Minibinder design against a transposase IS200-like domain-containing protein

The target was a bacterial transposase IS200-like domain-containing protein.

Target sequence: MKEESEIRRRRSMRLKDYDYSREGMYFVTVVTHQRTELFGQLDNGQVKLNDFGHLVLLEWEQTAKMRPNIELDQMVIMPNHIHGIIAIIEAKGVCQYAPTKRRSPSQTIGSIIRGFKSTTTSRINKLRNSPGQMVWQRNYYDHIIRNEDDLNEGRRYILNNPFKWHLDKENPANL

Starting binder: DSFFELLSQTDEDTIRKNVGKLMKEFGLHYDDDEEMDEEEYEENIENFEEIILDMRRQLKAQREQ

Backbone model:
Amino acid sequence: MKEESEIRRRRSMRLKDYDYSREGMYFVTVVTHQRTELFGQLDNGQVKLNDFGHLVLLEWEQTAKMRPNIELDQMVIMPNHIHGIIAIIEAKGVCQYAPTKRRSPSQTIGSIIRGFKSTTTSRINKLRNSPGQMVWQRNYYDHIIRNEDDLNEGRRYILNNPFKWHLDKENPANL
Amino acid sequence: DSFFELLSQTDEDTIRKNVGKLMKEFGLHYDDDEEMDEEEYEENIENFEEIILDMRRQLKAQREQ
């Protein structure tokens, strides 16, 4: 039986037996449409955000204010993508690393990312006078953080990310 | 014990050959329940591969300091 071929035929990457509405910590990555460098440029080892980049940062920070079960951890805005760690918690106190139970649709990682994308798209297109133009890819990527070591490594990657990008020979922005 | 540690310890050729397995650790999710055409799906796979390889390179650089 070829489970992998069935997934490819449907063209969906959702894990069939995973409940994306569960509490836990998620390392998320969201990429711009066509990897366009909309949010700024690397300059001397730092990301210099433009107006779009600052808008995205503001909207990311607002994500938790309207959702009492969401806590934001580290995040970084790169010219053509973002990384962030989002904690979905059931009650005040300790967030569990492994998801344990189903949540309402408005509290899933997918709904959080969709709201963020919708708001940033609307505001960016208003600034650039381009209604209906895409800002983001129609997807996102997540990694479910499994334990404390995994969390600390993800945090460290995010904090160091903008400092290391431009030095890699694989970075297309180098001359 | 850590996905990021494992990623830093895996060579690039192995990553390129095993992108599908790595995507189980980084789940690809569509914003809507609409199906993508095959070209968009392949582009998303390529984007994921580039993201993972960049992460690996940066993680290795951090360890070698």

All structures and outcomes here were computed, and no affinity was measured.

1. F4G and E40D were made in the starting binder. Its Phe4 lay against target Phe27, His143, Asp150, Glu153 and Gly154, and its Glu40 formed a salt bridge with target Arg138. The variant was predicted to perform far worse than the starting design. No reliable pose emerged. Losing the broad aromatic contact was a plausible cause, though the mutations were not separated here.

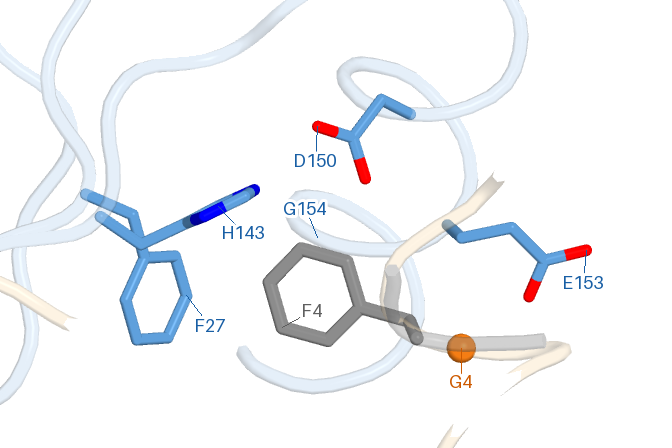
F4G overlaid on the earlier pose near target Phe27, His143 and Asp150, with the old side chain gray, the new one orange and target residues blue. Dashes in these pictures mark polar contacts in a single prediction; the text follows the consensus of the predictions, so the two can differ.

2. L28V, D31H and N44D came next. Binder Leu28 touched target Asn139 and Tyr141, Asp31 bonded to target Lys117 and the Arg138 backbone, and Asn44 hydrogen-bonded to target Asn139 and Tyr141. The predicted outcome was an improvement, and this variant became the current lead. Asp44 kept those bonds, Val28 had no lasting contact, and His31 lay against target Tyr140. That move suggested the binder's strand had slid along the target's, but no single mutation could be credited.

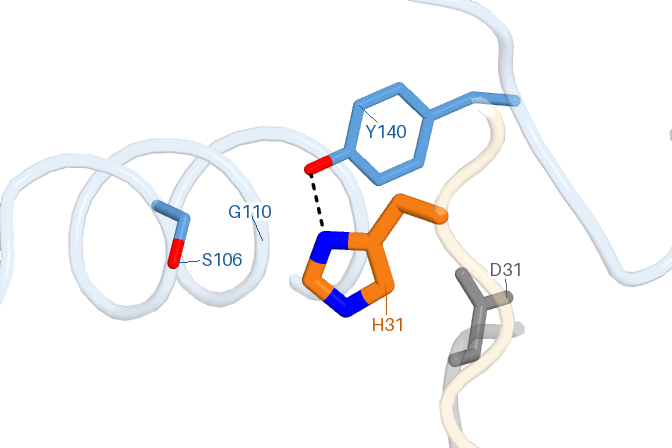
D31H near target Ser106, Gly110 and Tyr140, with the old binder overlaid on the new pose.

3. N47W replaced a binder asparagine that hydrogen-bonded to target Arg35 and Gln137. The modeled complex suggested looser binding than with the current lead. The tryptophan reached target Val31, Arg35, Asn80 and Trp165, but the hydrogen bonds disappeared and the pose shifted. The site probably suited a smaller, polar side chain.

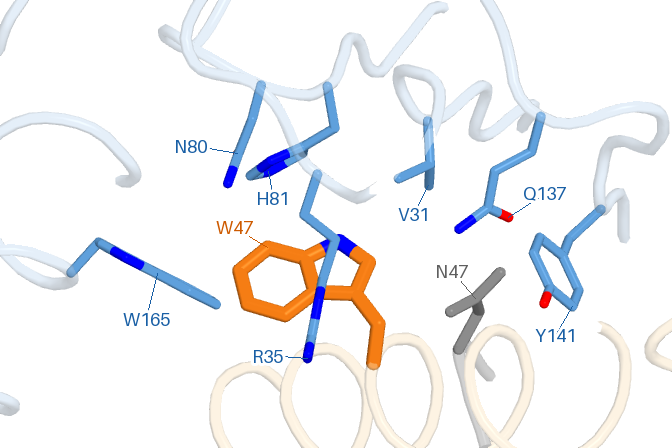
N47W among target residues including Val31, Arg35, Asn80 and Trp165.

4. S2N, Y30F and Q62R were combined. Binder Ser2 hydrogen-bonded to target Asp150, Tyr30 touched target Asn139, and Gln62 bonded to the backbone of target Tyr157. Following these mutations, the target was expected to be bound worse than by the current lead. Phe30 added contact with target Tyr141, but both hydrogen bonds were lost and the pose moved. Arg62 sat near target Arg156, so charge repulsion may have contributed.

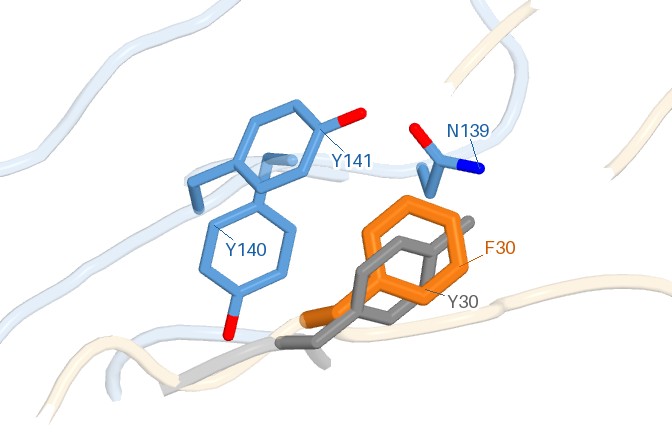
Y30F beside target Asn139, Tyr140 and Tyr141.

5. D32N removed the charge from a binder strand residue with no lasting target contact. The variant was predicted to perform on par with the current lead and was not kept. Asn32 touched target Arg138 and Asn139, and binder His31 gained bonds to target Tyr140 and Asp142. Contacts lost at the binder's N-terminus may have offset these gains.

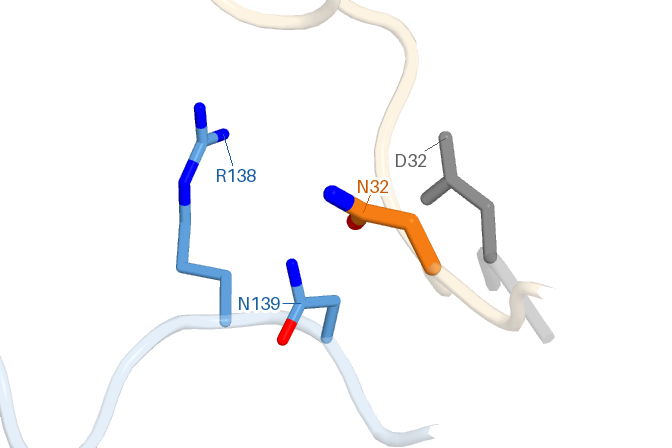
D32N beside target Arg138 and Asn139.

6. V28I and Q62V changed binder Val28, which had no lasting contact, and Gln62, which bonded to the target's Tyr157 backbone and touched its Asn160. The predicted outcome for target engagement was a loss. Ile28 reached target Tyr141 and Val62 still touched Asn160. Valine's side chain cannot hydrogen-bond, however, and the missing bond to Tyr157 was a possible cause.

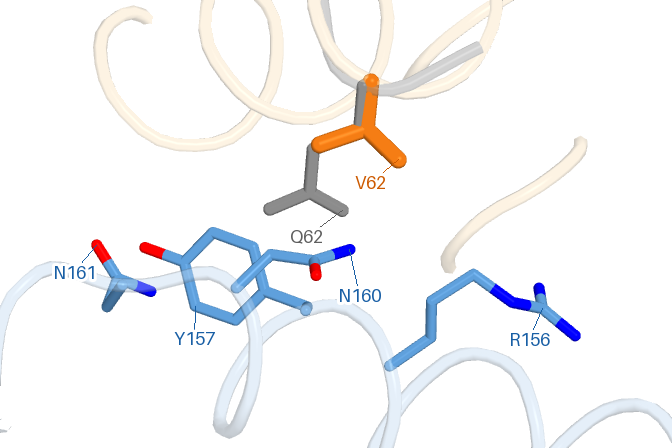
Q62V near target Arg156, Tyr157, Asn160 and Asn161.

7. F26E and E50D altered binder residues that only grazed the target, Phe26 at His143 and Glu50 at Arg35. The model suggested that the pair weakened binding relative to the current lead. Glu26 bonded to target His143 and Arg146, and Asp50 formed a salt bridge with Arg35. These gains apparently did not repay losses elsewhere, including binder Glu34's salt bridge to target Arg138 and binder Asp44's bond to target Tyr141.

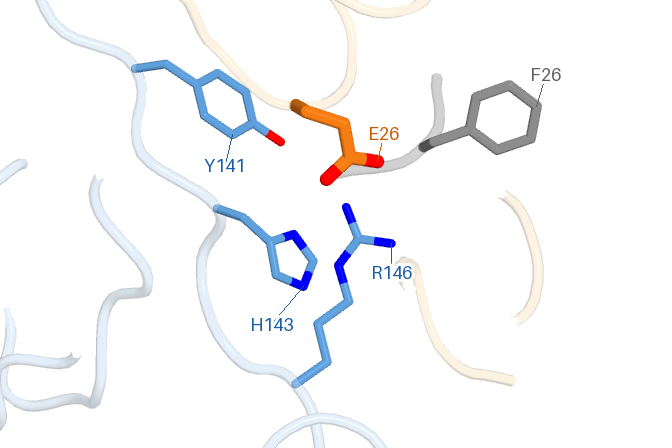
F26E near target Tyr141, His143 and Arg146, with the old binder overlaid on the new pose.

8. D32S returned to binder Asp32, which had no lasting contact. Following this mutation, the target was expected to be bound better, and the variant became the current lead. Ser32 only brushed target Arg138 and Asn139, while binder His31 gained a backbone bond to target Tyr140 and a hydrogen bond to Asp142. A small neutral residue may have helped the strands settle together. D32N had gained the same bonds without benefit, so contacts alone did not explain the difference.

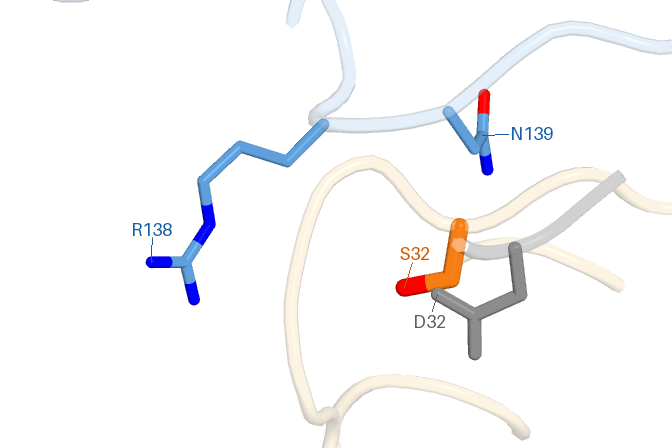
D32S beside target Arg138 and Asn139.

9. E40D, this time alone, shortened the binder side chain that paired with target Arg138. The variant was predicted to perform about as well as the current lead, which was retained. Asp40 kept the salt bridge, so either acid seemed adequate. This pointed to F4G as the likelier problem in variant 1, although the background had since changed.

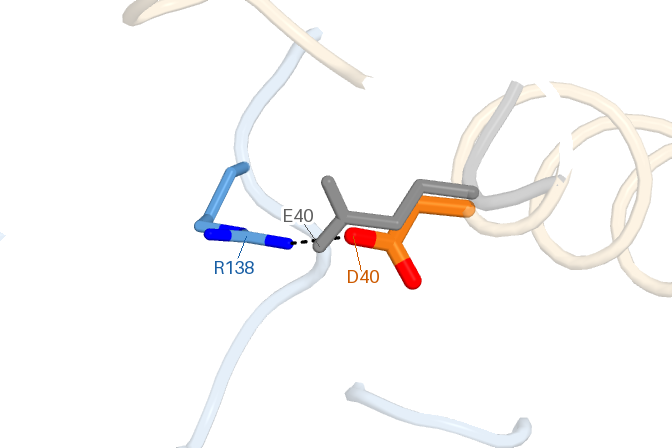
E40D beside target Arg138.

10. S2T and N47Q were made together. Binder Ser2 touched target Asp150 and bonded to Glu153, while binder Asn47 touched target Gln34 and bonded to Arg35. The predicted outcome was an improvement, making this the current lead. Thr2 rested against target Asp149 and Asp150, and Gln47 hydrogen-bonded to target Gln137 while still touching Gln34 and Arg35. Each slightly larger polar residue may have fitted better, but neither was tested alone.

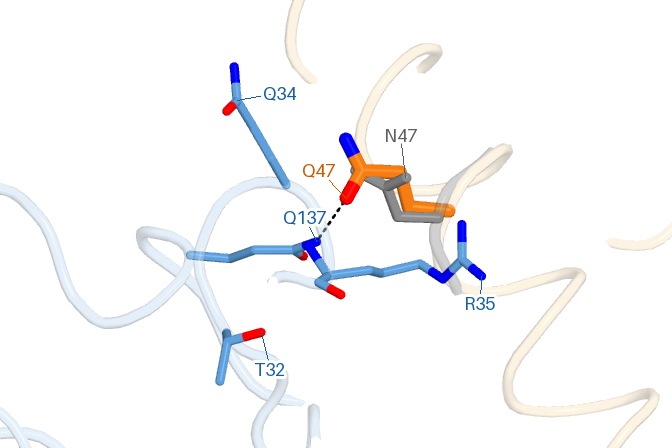
N47Q among target Thr32, Gln34, Arg35 and Gln137.

11. S8A, L22I and Y30E followed. Binder Ser8 and Leu22 had no lasting target contacts, while Tyr30 lay against target Asn139 and Tyr141. The modeled complex suggested looser binding than with the current lead. Ala8 and Ile22 stayed off the interface. Glu30 hydrogen-bonded to Asn139, but binder Asp44 lost its own bond to that residue. An acid may have been a poor substitute for a ring beside Tyr141, though effects of the other mutations on the fold remained possible.

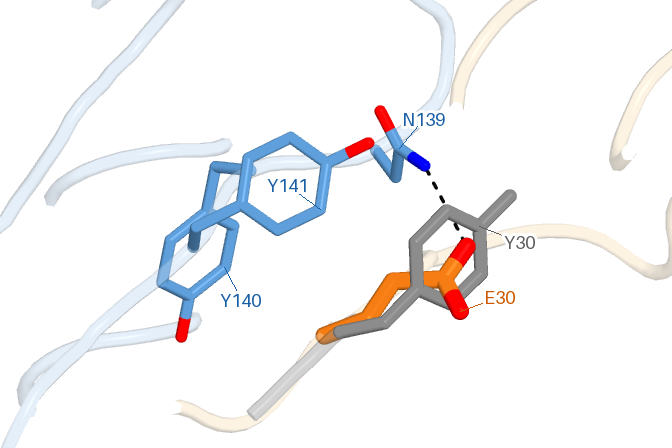
Y30E beside target Asn139, Tyr140 and Tyr141.

12. S32D restored the original aspartate where binder Ser32 lightly touched target Arg138 and Asn139. The target was then expected to be bound far worse than by the current lead. Asp32 formed a salt bridge with target Arg114 and the pose shifted, with binder His29 pairing with target Tyr140 instead of Asp142. The acid probably favored the starting design's strand alignment, two residues out of step with the current lead's.

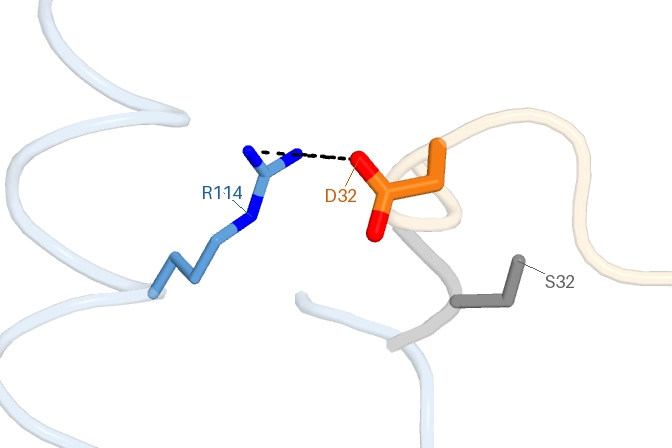
S32D near target Arg114, with the old binder overlaid on the new pose.

13. E35D and D54E exchanged acids at binder Glu35, which had no lasting contact, and Asp54, which grazed target Met78 and His81. The variant was predicted to perform on par with the current lead and was set aside. Asp35 still made no lasting contact and Glu54 only brushed His81, so side-chain length probably mattered little at these peripheral positions.

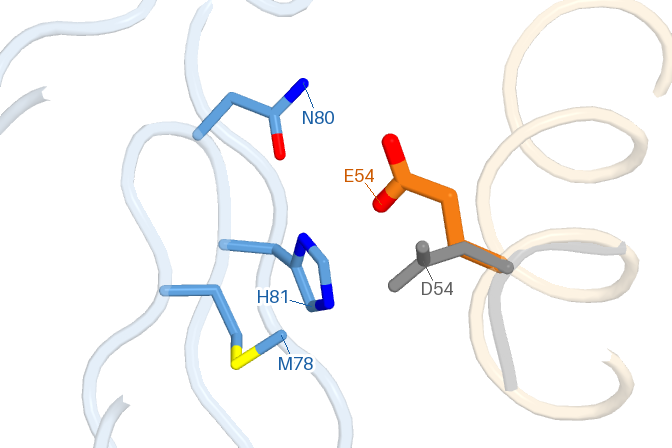
D54E near target Met78, Asn80 and His81.

14. E40S, I51S and Q62L all changed the binder's last helix. Glu40 paired with target Arg138, Ile51 sat against target Val31, Arg35 and His81, and Gln62 bonded to the target's Tyr157 backbone. The predicted outcome was a large loss. Ser40 and Ser51 made hydrogen bonds to Arg138 and Arg35, respectively, and Leu62 touched target Asn160 and Lys164. Giving up Glu40's salt bridge, Ile51's hydrophobic packing and Gln62's bond together probably cost too much, but their shares were unknown.

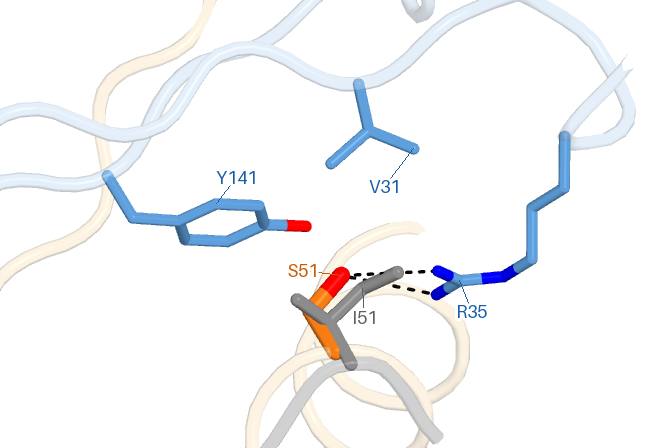
I51S near target Val31, Arg35 and Tyr141, with the old binder overlaid on the new pose.

15. M23L, D33E and A61K were combined. Binder Met23 touched target Tyr141, Asp33 bonded to target Lys117 and the Arg138 backbone, and Ala61 had no lasting contact. The model suggested essentially unchanged binding, and the current lead stayed. Glu33 preserved both bonds, while Leu23 and Lys61 made no lasting contact. Position 33 seemed to accept either acid, and Met23's contact appeared dispensable.

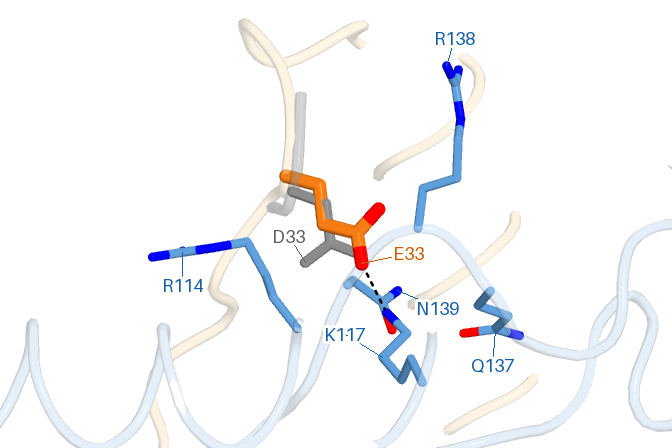
D33E among target residues including Lys117 and Arg138.

16. H31D, M36E and Q47N were tried together. Binder His31 bonded to the target's Tyr140 backbone and Asp142, Met36 had no lasting contact, and Gln47 bonded to target Gln137. The target was expected to be bound far worse than by the current lead. Glu36 grazed target Arg138, and Asn47 bonded to target Arg35 and Gln137. Asp31 returned to target Lys117 and Arg138, and binder His29 lost its backbone pairing with Asp142. As with S32D, an acid probably encouraged the old strand alignment, though H31D was not isolated.

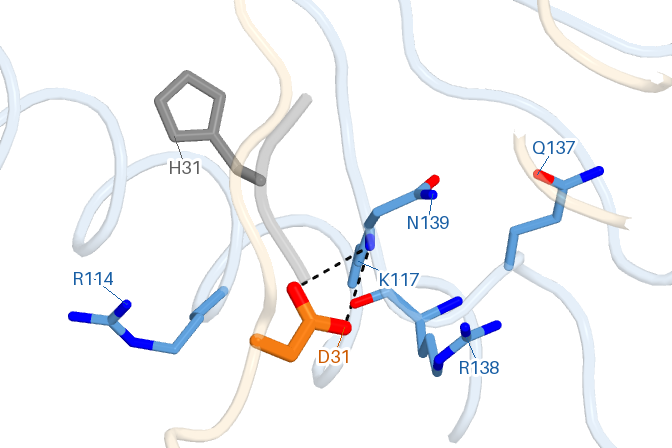
H31D near target Arg114, Lys117 and Arg138, with the old binder overlaid on the new pose.

The best design was variant 10, carrying S2T, L28V, D31H, D32S, N44D and N47Q. It was predicted to bind far better than the starting design, with a confidently modeled interface.

Final binder: DTFFELLSQTDEDTIRKNVGKLMKEFGVHYHSDEEMDEEEYEEDIEQFEEIILDMRRQLKAQREQ

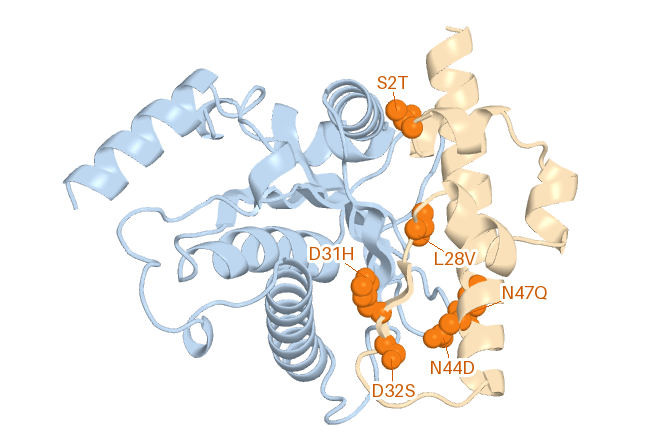
The final complex, with the target pale blue, the binder pale orange and side chains that differ from the start as orange spheres.

The predictions favored a binder strand running along target residues 138–142, with the backbones of binder His29, His31 and Asp33 paired to target Asp142, Tyr140 and Arg138, respectively. Histidine at binder position 31 and a small, neutral serine at 32 suited this alignment. Acids fitted at 33, facing target Lys117, and at 34 and 40, facing target Arg138.

Around the strand, the models favored aromatic or hydrophobic binder residues: Phe4 against target Phe27 and Tyr157, Tyr30 and Phe48 against Tyr141, Ile51 against Val31, and Met55 and Leu59 against Tyr157. Hydrogen-bonding side chains suited binder positions 44, 47 and 62, facing target Asn139, Gln137 and the Tyr157 backbone.

The predictions argued against aspartate at binder position 32 and tryptophan at 47. Less certainly, because they came in combinations, they also disfavored acids at 26, 30 and 31, shrinking Phe4 or Ile51, and replacing Gln62. A new salt bridge was no guarantee of better predicted binding, especially when it came with a slipped strand.